The target was a chorismate mutase from Streptomyces, an enzyme that converts chorismate to prephenate.

Target sequence: MQQTESTAPADVSALRADLDVVDAEIRALVERRRELSREIQRIRQSAGGTRTDLAREMSVISPYAEVYGRQGTAIAMALLEICRGTGAAAR

Starting binder, a 91-residue minibinder: MSRKEVMKKLKKLIKKADKKAKKYGKKLPPASPEYLGIAAIELAKKKIEDGDDDFSKSDVETIRDSMRILKKAGVDLSEDIKEIEELIKEL

Co-folded model of the target and the binder:
């Protein structure tokens, strides 16, 4: 049964359900990225390198900024923070 | 100059440049390429906040390049660029 009878048209309700699916996919991709990033960080720390590489992080941000400007940069910065964790000892 | 002294001076410079970059960024249109320069300096400041403040020479050059982009866009960074260039020579 559609949820349009008292609040929203049926086409809006269906599109909102589609958005919920897209958002779940985005969250799953972020988690997958986080797992990879932590494995890379662990390998780099065991090899004695710096925890992060600024040039690498900028290469991650650039495609987002090119498409979405300030908001794209903010998305990429948040992804990097989520995936990196805090401090060298935070692994 | 020791590496520790270079990093101490660099941290102060990054914090100062971040304040200037954030003030400028509030005026930028959404698709401006200058967001990359702002992001690089903000990432450097976040590394300091996370205690990961031993920057490689490549990282410092990325920060310097970002300052140059913002200076060309009108941010008052001429002295900051002179200072970071001298720090690069010590690395």
């Amino acid at each position: 049964m559609q949820q349009t009878e008292s609040t929203a048209p049926a086409d809006v309700s269906a599109l909102r359900a589609d958005l919920d699916v897209v958002d779940a996919e985005i969250r799953a991709l972020v988690e997958r990225r986080r797992e990879l990033s932590r494995e890379i960080q662990r390998i780099r720390q065991s090899a004695g390198g710096t925890r992060t590489d600024l040039a690498r992080e900028m290469s991650v941000i650039s495609p987002y900024a090119e498409v979405y400007g300030r908001q794209g940069t903010a998305i990429a910065m948040a992804l990097l923070e989520i995936c990196r964790g805090t401090g060298a000892a935070a692994r | 100059m020791s590496r520790k002294e270079v990093m101490k001076k660099l941290k102060k410079l990054i914090k100062k440049a971040d304040k200037k970059a954030k003030k400028y960024g509030k005026k930028l249109p959404p698709a401006s390429p200058e967001y990359l320069g702002i992001a690089a300096i903000e990432l450097a400041k976040k590394k300091i906040e996370d205690g990961d403040d031993d920057f490689s020479k490549s990282d410092v050059e990325t920060i310097r390049d970002s300052m140059r982009i913002l200076k060309k866009a009108g941010v008052d960074l001429s002295e900051d660029i002179k200072e970071i260039e001298e720090l690069i020579k010590e690395l």

The site was a mostly helical surface beside the target's T50–D53 loop. It combined nonpolar residues (L54, M58, I61, M77) with charged ones (R51, D53, E57, R70, E81, R84). All structures and outcomes here were computed, and none was measured experimentally.

## Step 1: A31I and L43Y

Together, A31I and L43Y were predicted to be neutral and were not kept. In a binder loop, I31 reached the target's V67 and Y68. On helix 2, Y43 retained leucine's packing, added the target's L80 and hydrogen-bonded to E57 and R84. More contacts brought no net gain.

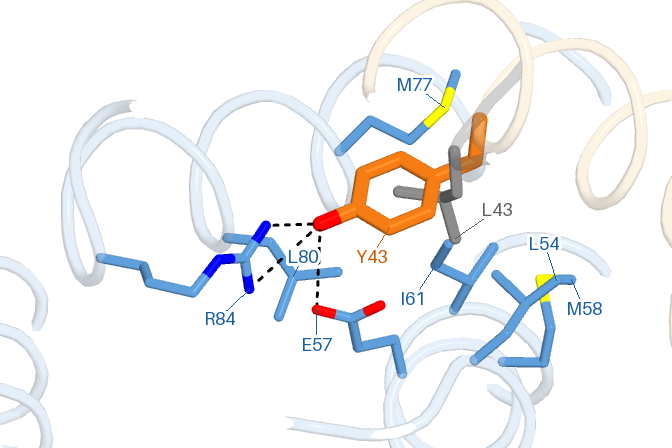
L43Y near target L54, E57, M77 and R84, with the old side chain gray, the new one orange and target residues blue. The close-ups each come from a single predicted structure, whose polar contacts are dashed; only those that persist from model to model count as bonds in the text.

## Step 2: A39T

A39T was predicted to strengthen binding and was carried forward. On helix 2, alanine had touched the target's I61, whereas threonine packed against M58 as well. Its small, branched side chain probably filled this nonpolar patch better. The binder's Y35 also gained a hydrogen bond to the target's T73.

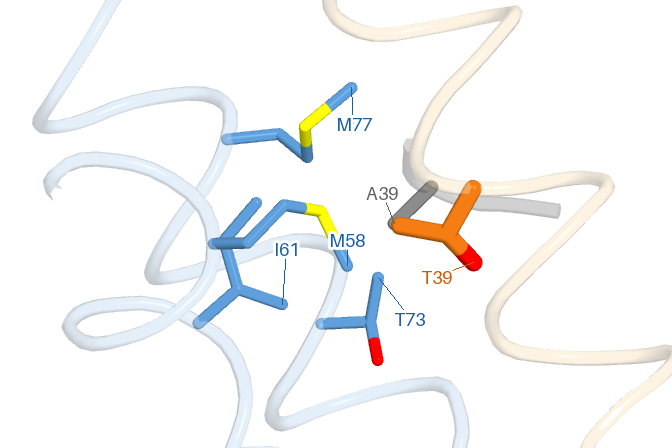
A39T beside target M58 and I61.

## Step 3: K26W and D52Y

With K26W and D52Y, predicted affinity was essentially unchanged, so neither stayed. W26, on helix 1, hydrogen-bonded to the target's R70 through its backbone. In a loop, Y52 gave up aspartate's salt bridge with the target's R51 and reached Q41 and G85–G87. Gains and losses may have cancelled.

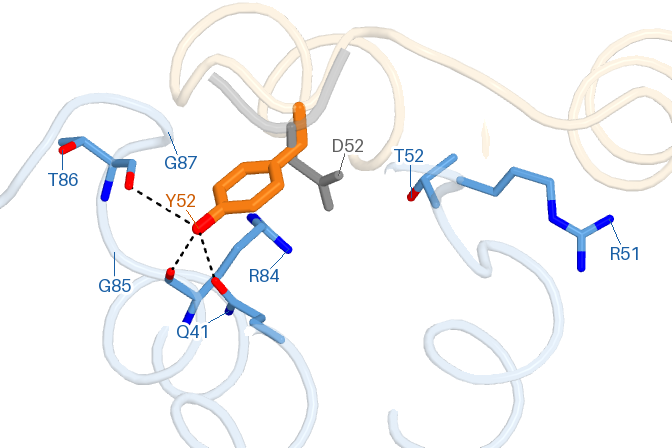
D52Y among target Q41, R51 and R84–G87.

## Step 4: K26D and K46A

The pair K26D and K46A scored level with the best design so far and was set aside. D26 formed a salt bridge with the target's R70, while shortening K46 on helix 2 removed most of its packing on the target's M77. Their separate effects could not be told apart.

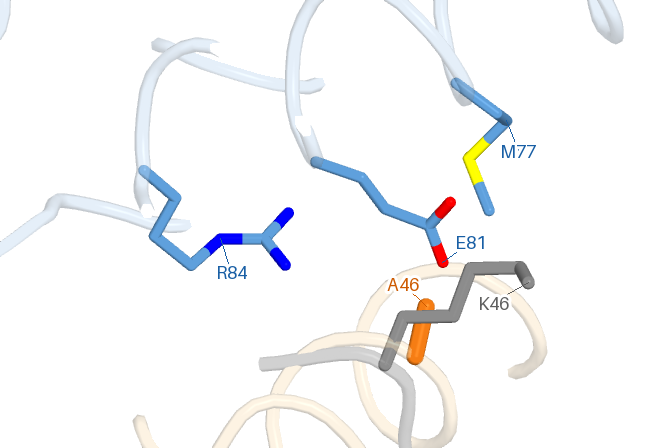
K46A near target M77, E81 and R84.

## Step 5: Y35T

Y35T was predicted to weaken binding. The helix 2 tyrosine had lain against the target's R70 and T73 and hydrogen-bonded to T73. Threonine made no lasting contact, presumably because it offered a hydroxyl without the ring's reach.

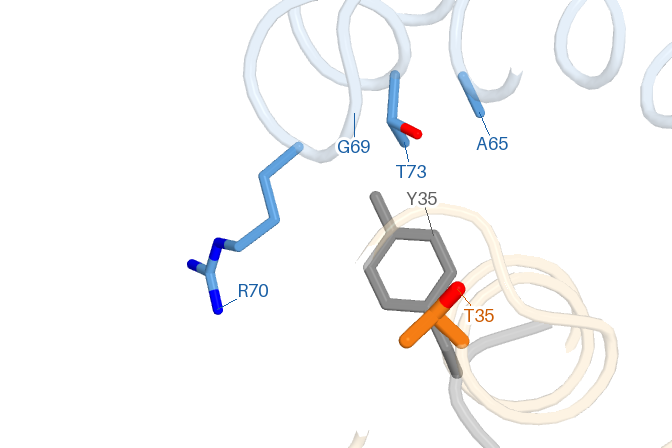
Y35T near target R70 and T73.

## Step 6: A31N

Predicted affinity fell with A31N. The loop alanine had only grazed the target's E66, and asparagine hydrogen-bonded to the backbone of G69. However, the binder's P30 lost its packing on G69 and Y35 its bond to T73, suggesting that the new bond disturbed the surrounding fit.

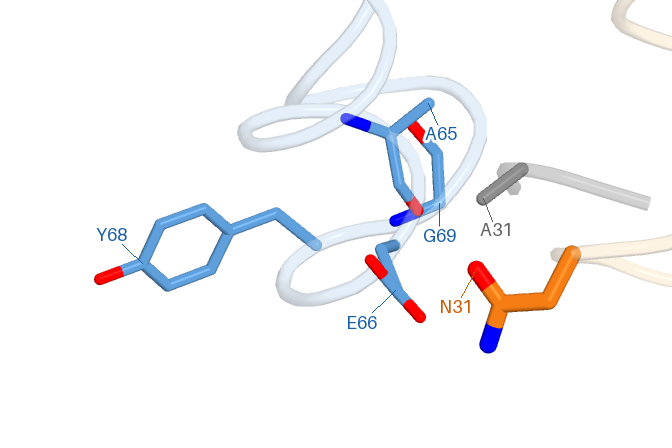
A31N near target E66 and G69, with the old binder laid onto the new pose.

## Step 7: I63R

I63R was predicted to be strongly deleterious. The helix 3 isoleucine had packed against the target's L54, and with arginine the binder could not be placed reliably. A long, charged side chain probably suited this nonpolar contact poorly.

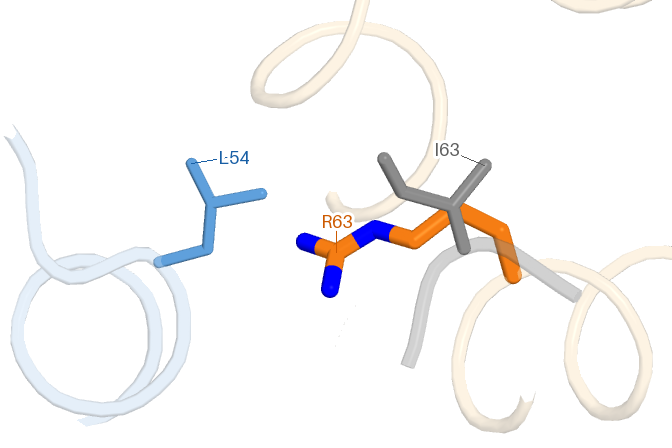
I63R beside target L54.

## Step 8: F55A

F55A scored below the best design so far and left the binding pose uncertain. This loop phenylalanine had hardly touched the target's T50, so its contacts did not explain the loss. It may have supported the binder's own structure.

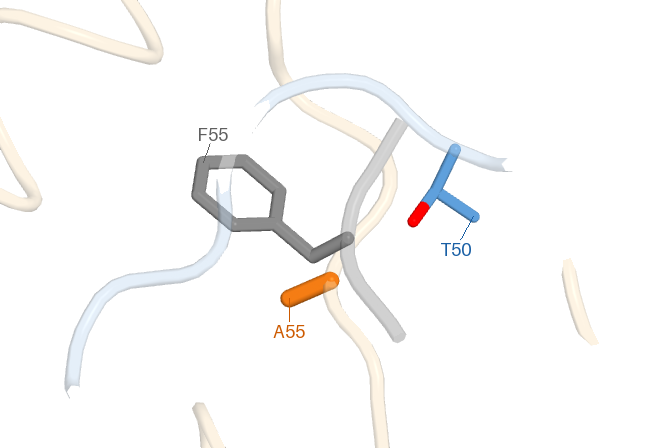
F55A near target T50.

## Step 9: D50K

Reversing a helix 2 charge with D50K was predicted to weaken binding. Aspartate had formed a salt bridge with the target's R84 while lying near E81. Lysine paired with E81 but faced R84, trading one like-charge neighbor for another. Backbone hydrogen bonds to the target's R51 and G87 also disappeared, which may have tipped the balance.

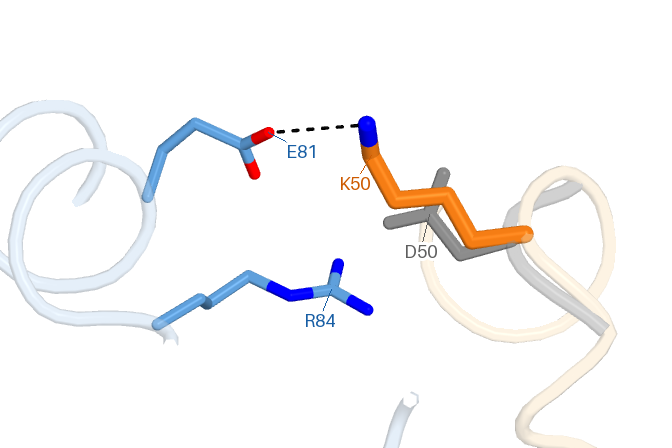
D50K near target E81 and R84, with the old binder laid onto the new pose.

## Step 10: Y35L and D59Q

Predicted affinity fell sharply with Y35L and D59Q, and no dependable pose emerged. The binder's Y35 had contacted the target's R70 and T73, while D59, on helix 3, had hydrogen-bonded to the backbone of the target's L54. This step alone could not apportion the loss.

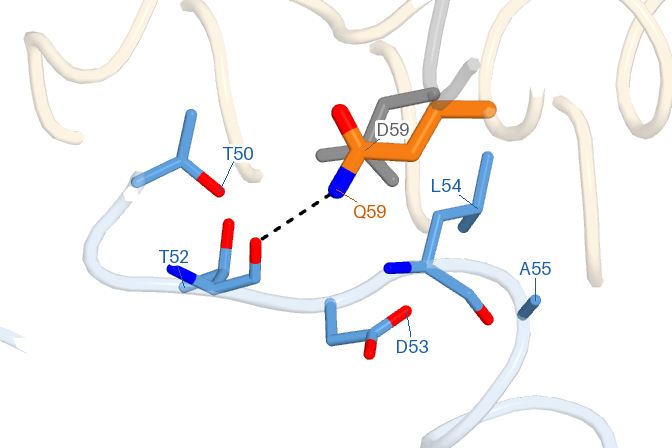
D59Q near target T52, D53 and L54.

## Step 11: E42N and K47H

E42N and K47H, both on helix 2, were predicted to be beneficial and joined A39T. N42 largely withdrew from the target's M77. H47 packed on the target's T52 and R84 and replaced lysine's salt bridge to E57 with a hydrogen bond. A compact, mostly neutral ring may have sat more comfortably beside positive R84, and the binder's D59 gained a hydrogen bond to T52. Neither edit was tested alone.

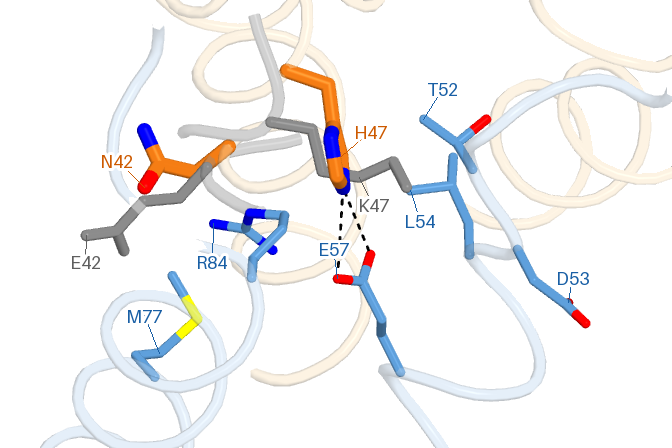
K47H and E42N near target T52, E57, M77 and R84.

## Step 12: L43E

L43E was predicted to be deleterious. Leucine had packed on the target's L54, E57 and M77. Glutamate gained a salt bridge with R84, but lost L54 and brought its negative charge near E57. The salt bridge apparently could not offset those costs.

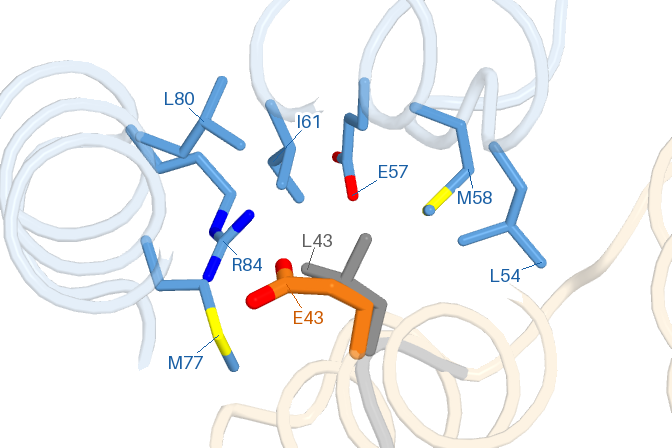
L43E among target L54, E57, M77 and R84.

## Step 13: K46Y

K46Y scored below the best design so far. Both lysine and tyrosine packed on the target's M77, so the ring found no new partner. The binder's distant A31 lost contact with the target's A65, but the contacts offered no clear explanation.

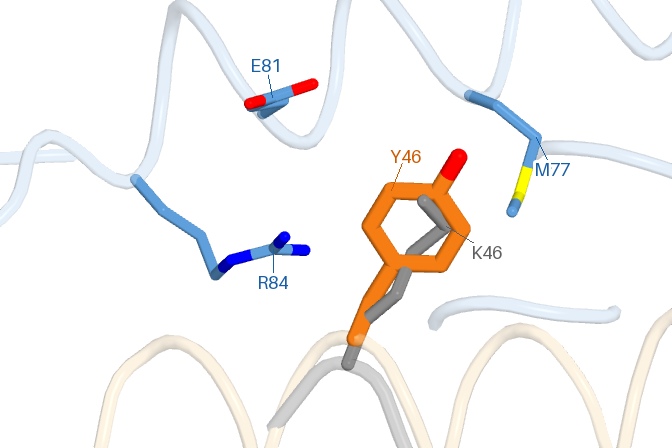
K46Y beside target M77.

## Step 14: D59Q

On its own, D59Q was predicted to weaken binding greatly, leaving no trustworthy pose. Aspartate had hydrogen-bonded to the target's T52 and the backbone of L54. Although glutamine removed a like charge near the target's D53, it probably could not reproduce those bonds. This edit might therefore have sufficed to cause the loss in step 10.

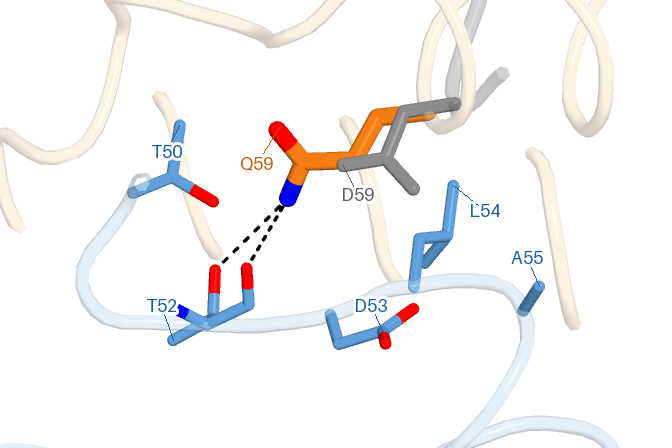
D59Q beside target T52, D53 and L54.

## Step 15: D59E

Predicted affinity dropped steeply with D59E. Glutamate kept the charge, still packed on the target's D53 and L54, and formed a salt bridge with R51, yet the hydrogen bonds to T52 and L54 vanished. Both replacements at this position were one carbon longer than aspartate, suggesting that its short reach was crucial.

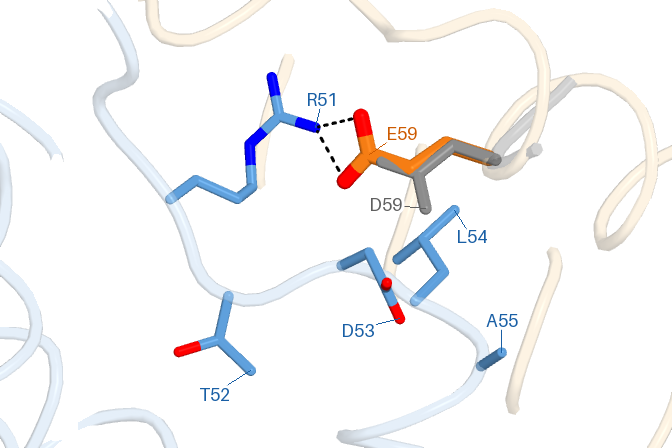
D59E near target R51, T52, D53 and L54.

## Step 16: I63T

I63T was predicted to be deleterious. Threonine was branched like isoleucine but smaller and more polar, and it scarcely reached the target's L54. Together with I63R, this pointed to a need for nonpolar bulk here.

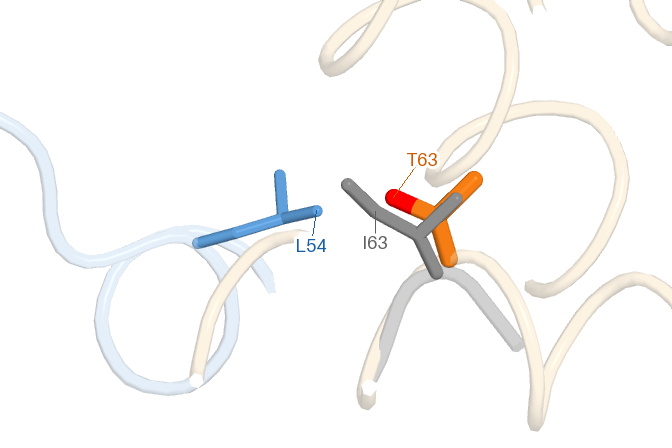
I63T beside target L54.

## Step 17: L43Y

Tried alone, L43Y scored below the best design so far. Tyrosine reached the target's L80 and hydrogen-bonded to R84, but lost leucine's contact with L54. In step 1, alongside A31I and before the other edits, it had kept that contact and the pair was neutral. Packing on L54 may have mattered more than added polar bonds.

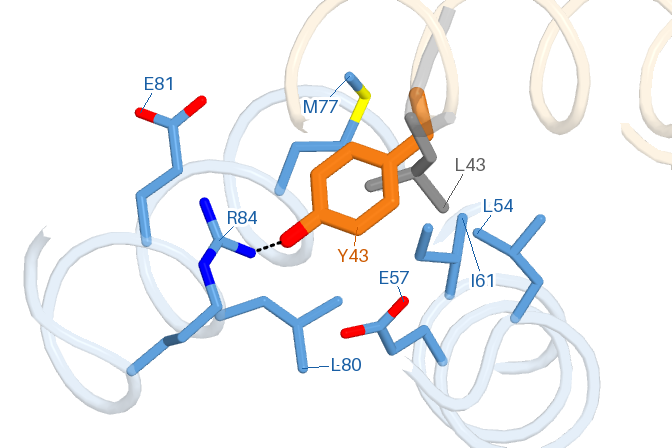
L43Y among target L54, E57, L80 and R84.

## Step 18: Y35D and F55D

Y35D with F55D was predicted to weaken binding severely, and the pose could not be modelled with confidence. Short, charged side chains replaced the ring lying on the target's R70 and T73 and the ring brushing T50 and T52. Either could have contributed, since shrinking each had already proved unfavorable.

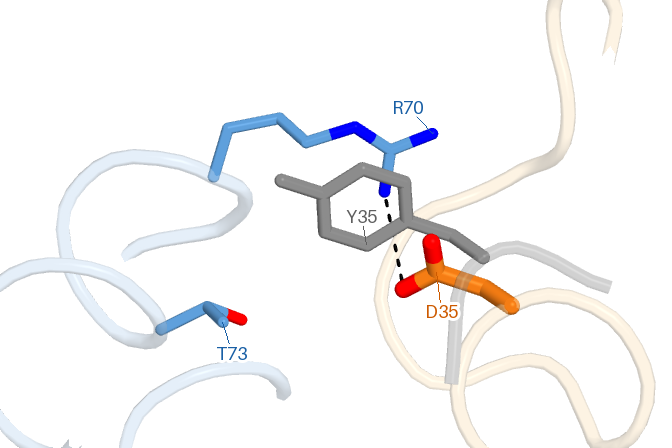
Y35D near target R70 and T73.

## Step 19: G25Y

Predicted affinity rose with G25Y, and the edit was kept. The helix 1 glycine had only brushed the target's R70, whereas Y25 hydrogen-bonded to it through its backbone. The binder's Y35 also regained its bond to the target's T73. Since the ring made no evident target contact, replacing flexible glycine may have helped by steadying the helix.

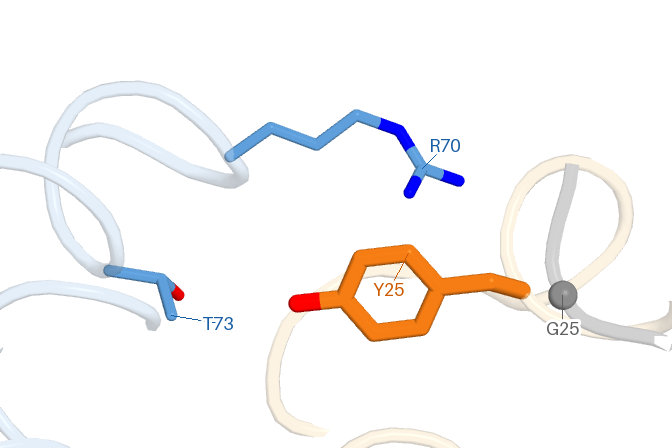
G25Y near target R70 and T73.

## The final design

The best design overall carried G25Y, A39T, E42N and K47H. It scored far above the start, with a confidently predicted interface.

Final sequence: MSRKEVMKKLKKLIKKADKKAKKYYKKLPPASPEYLGITAINLAKKHIEDGDDDFSKSDVETIRDSMRILKKAGVDLSEDIKEIEELIKEL

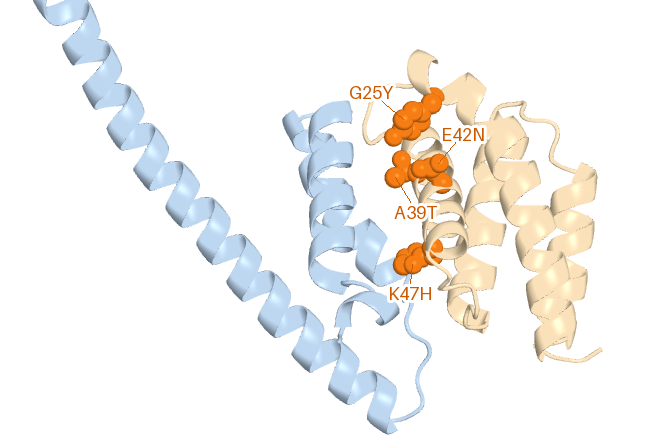
The whole final complex, with the target pale blue, the binder pale orange and side chains that differ from the start as orange spheres.

## What the target wants from a binder

The predictions favored close-fitting side chains over the target's nonpolar surface: binder T39 against M58 and I61, supported by L36 and A40, and binder L43 and I63 against L54. At one end, they favored a short aspartate at binder position 59, bonding to the target's T52 and L54 backbone, with F55 retained nearby and aspartate rather than lysine at 50. Histidine at 47 was favored in combination with asparagine at 42. At the other end, they favored tyrosine at binder position 35, lying on the target's R70 and T73, and tyrosine at 25, whose backbone joined those of K26 and L28 in bonding to R70.

The predictions argued against lengthening the binder's D59, putting polar or charged side chains at 43 or 63, shrinking Y35 or F55, and introducing asparagine at 31 or tyrosine at 46. A new salt bridge or hydrogen bond was no guarantee of higher predicted affinity, especially when it displaced a well-fitted contact.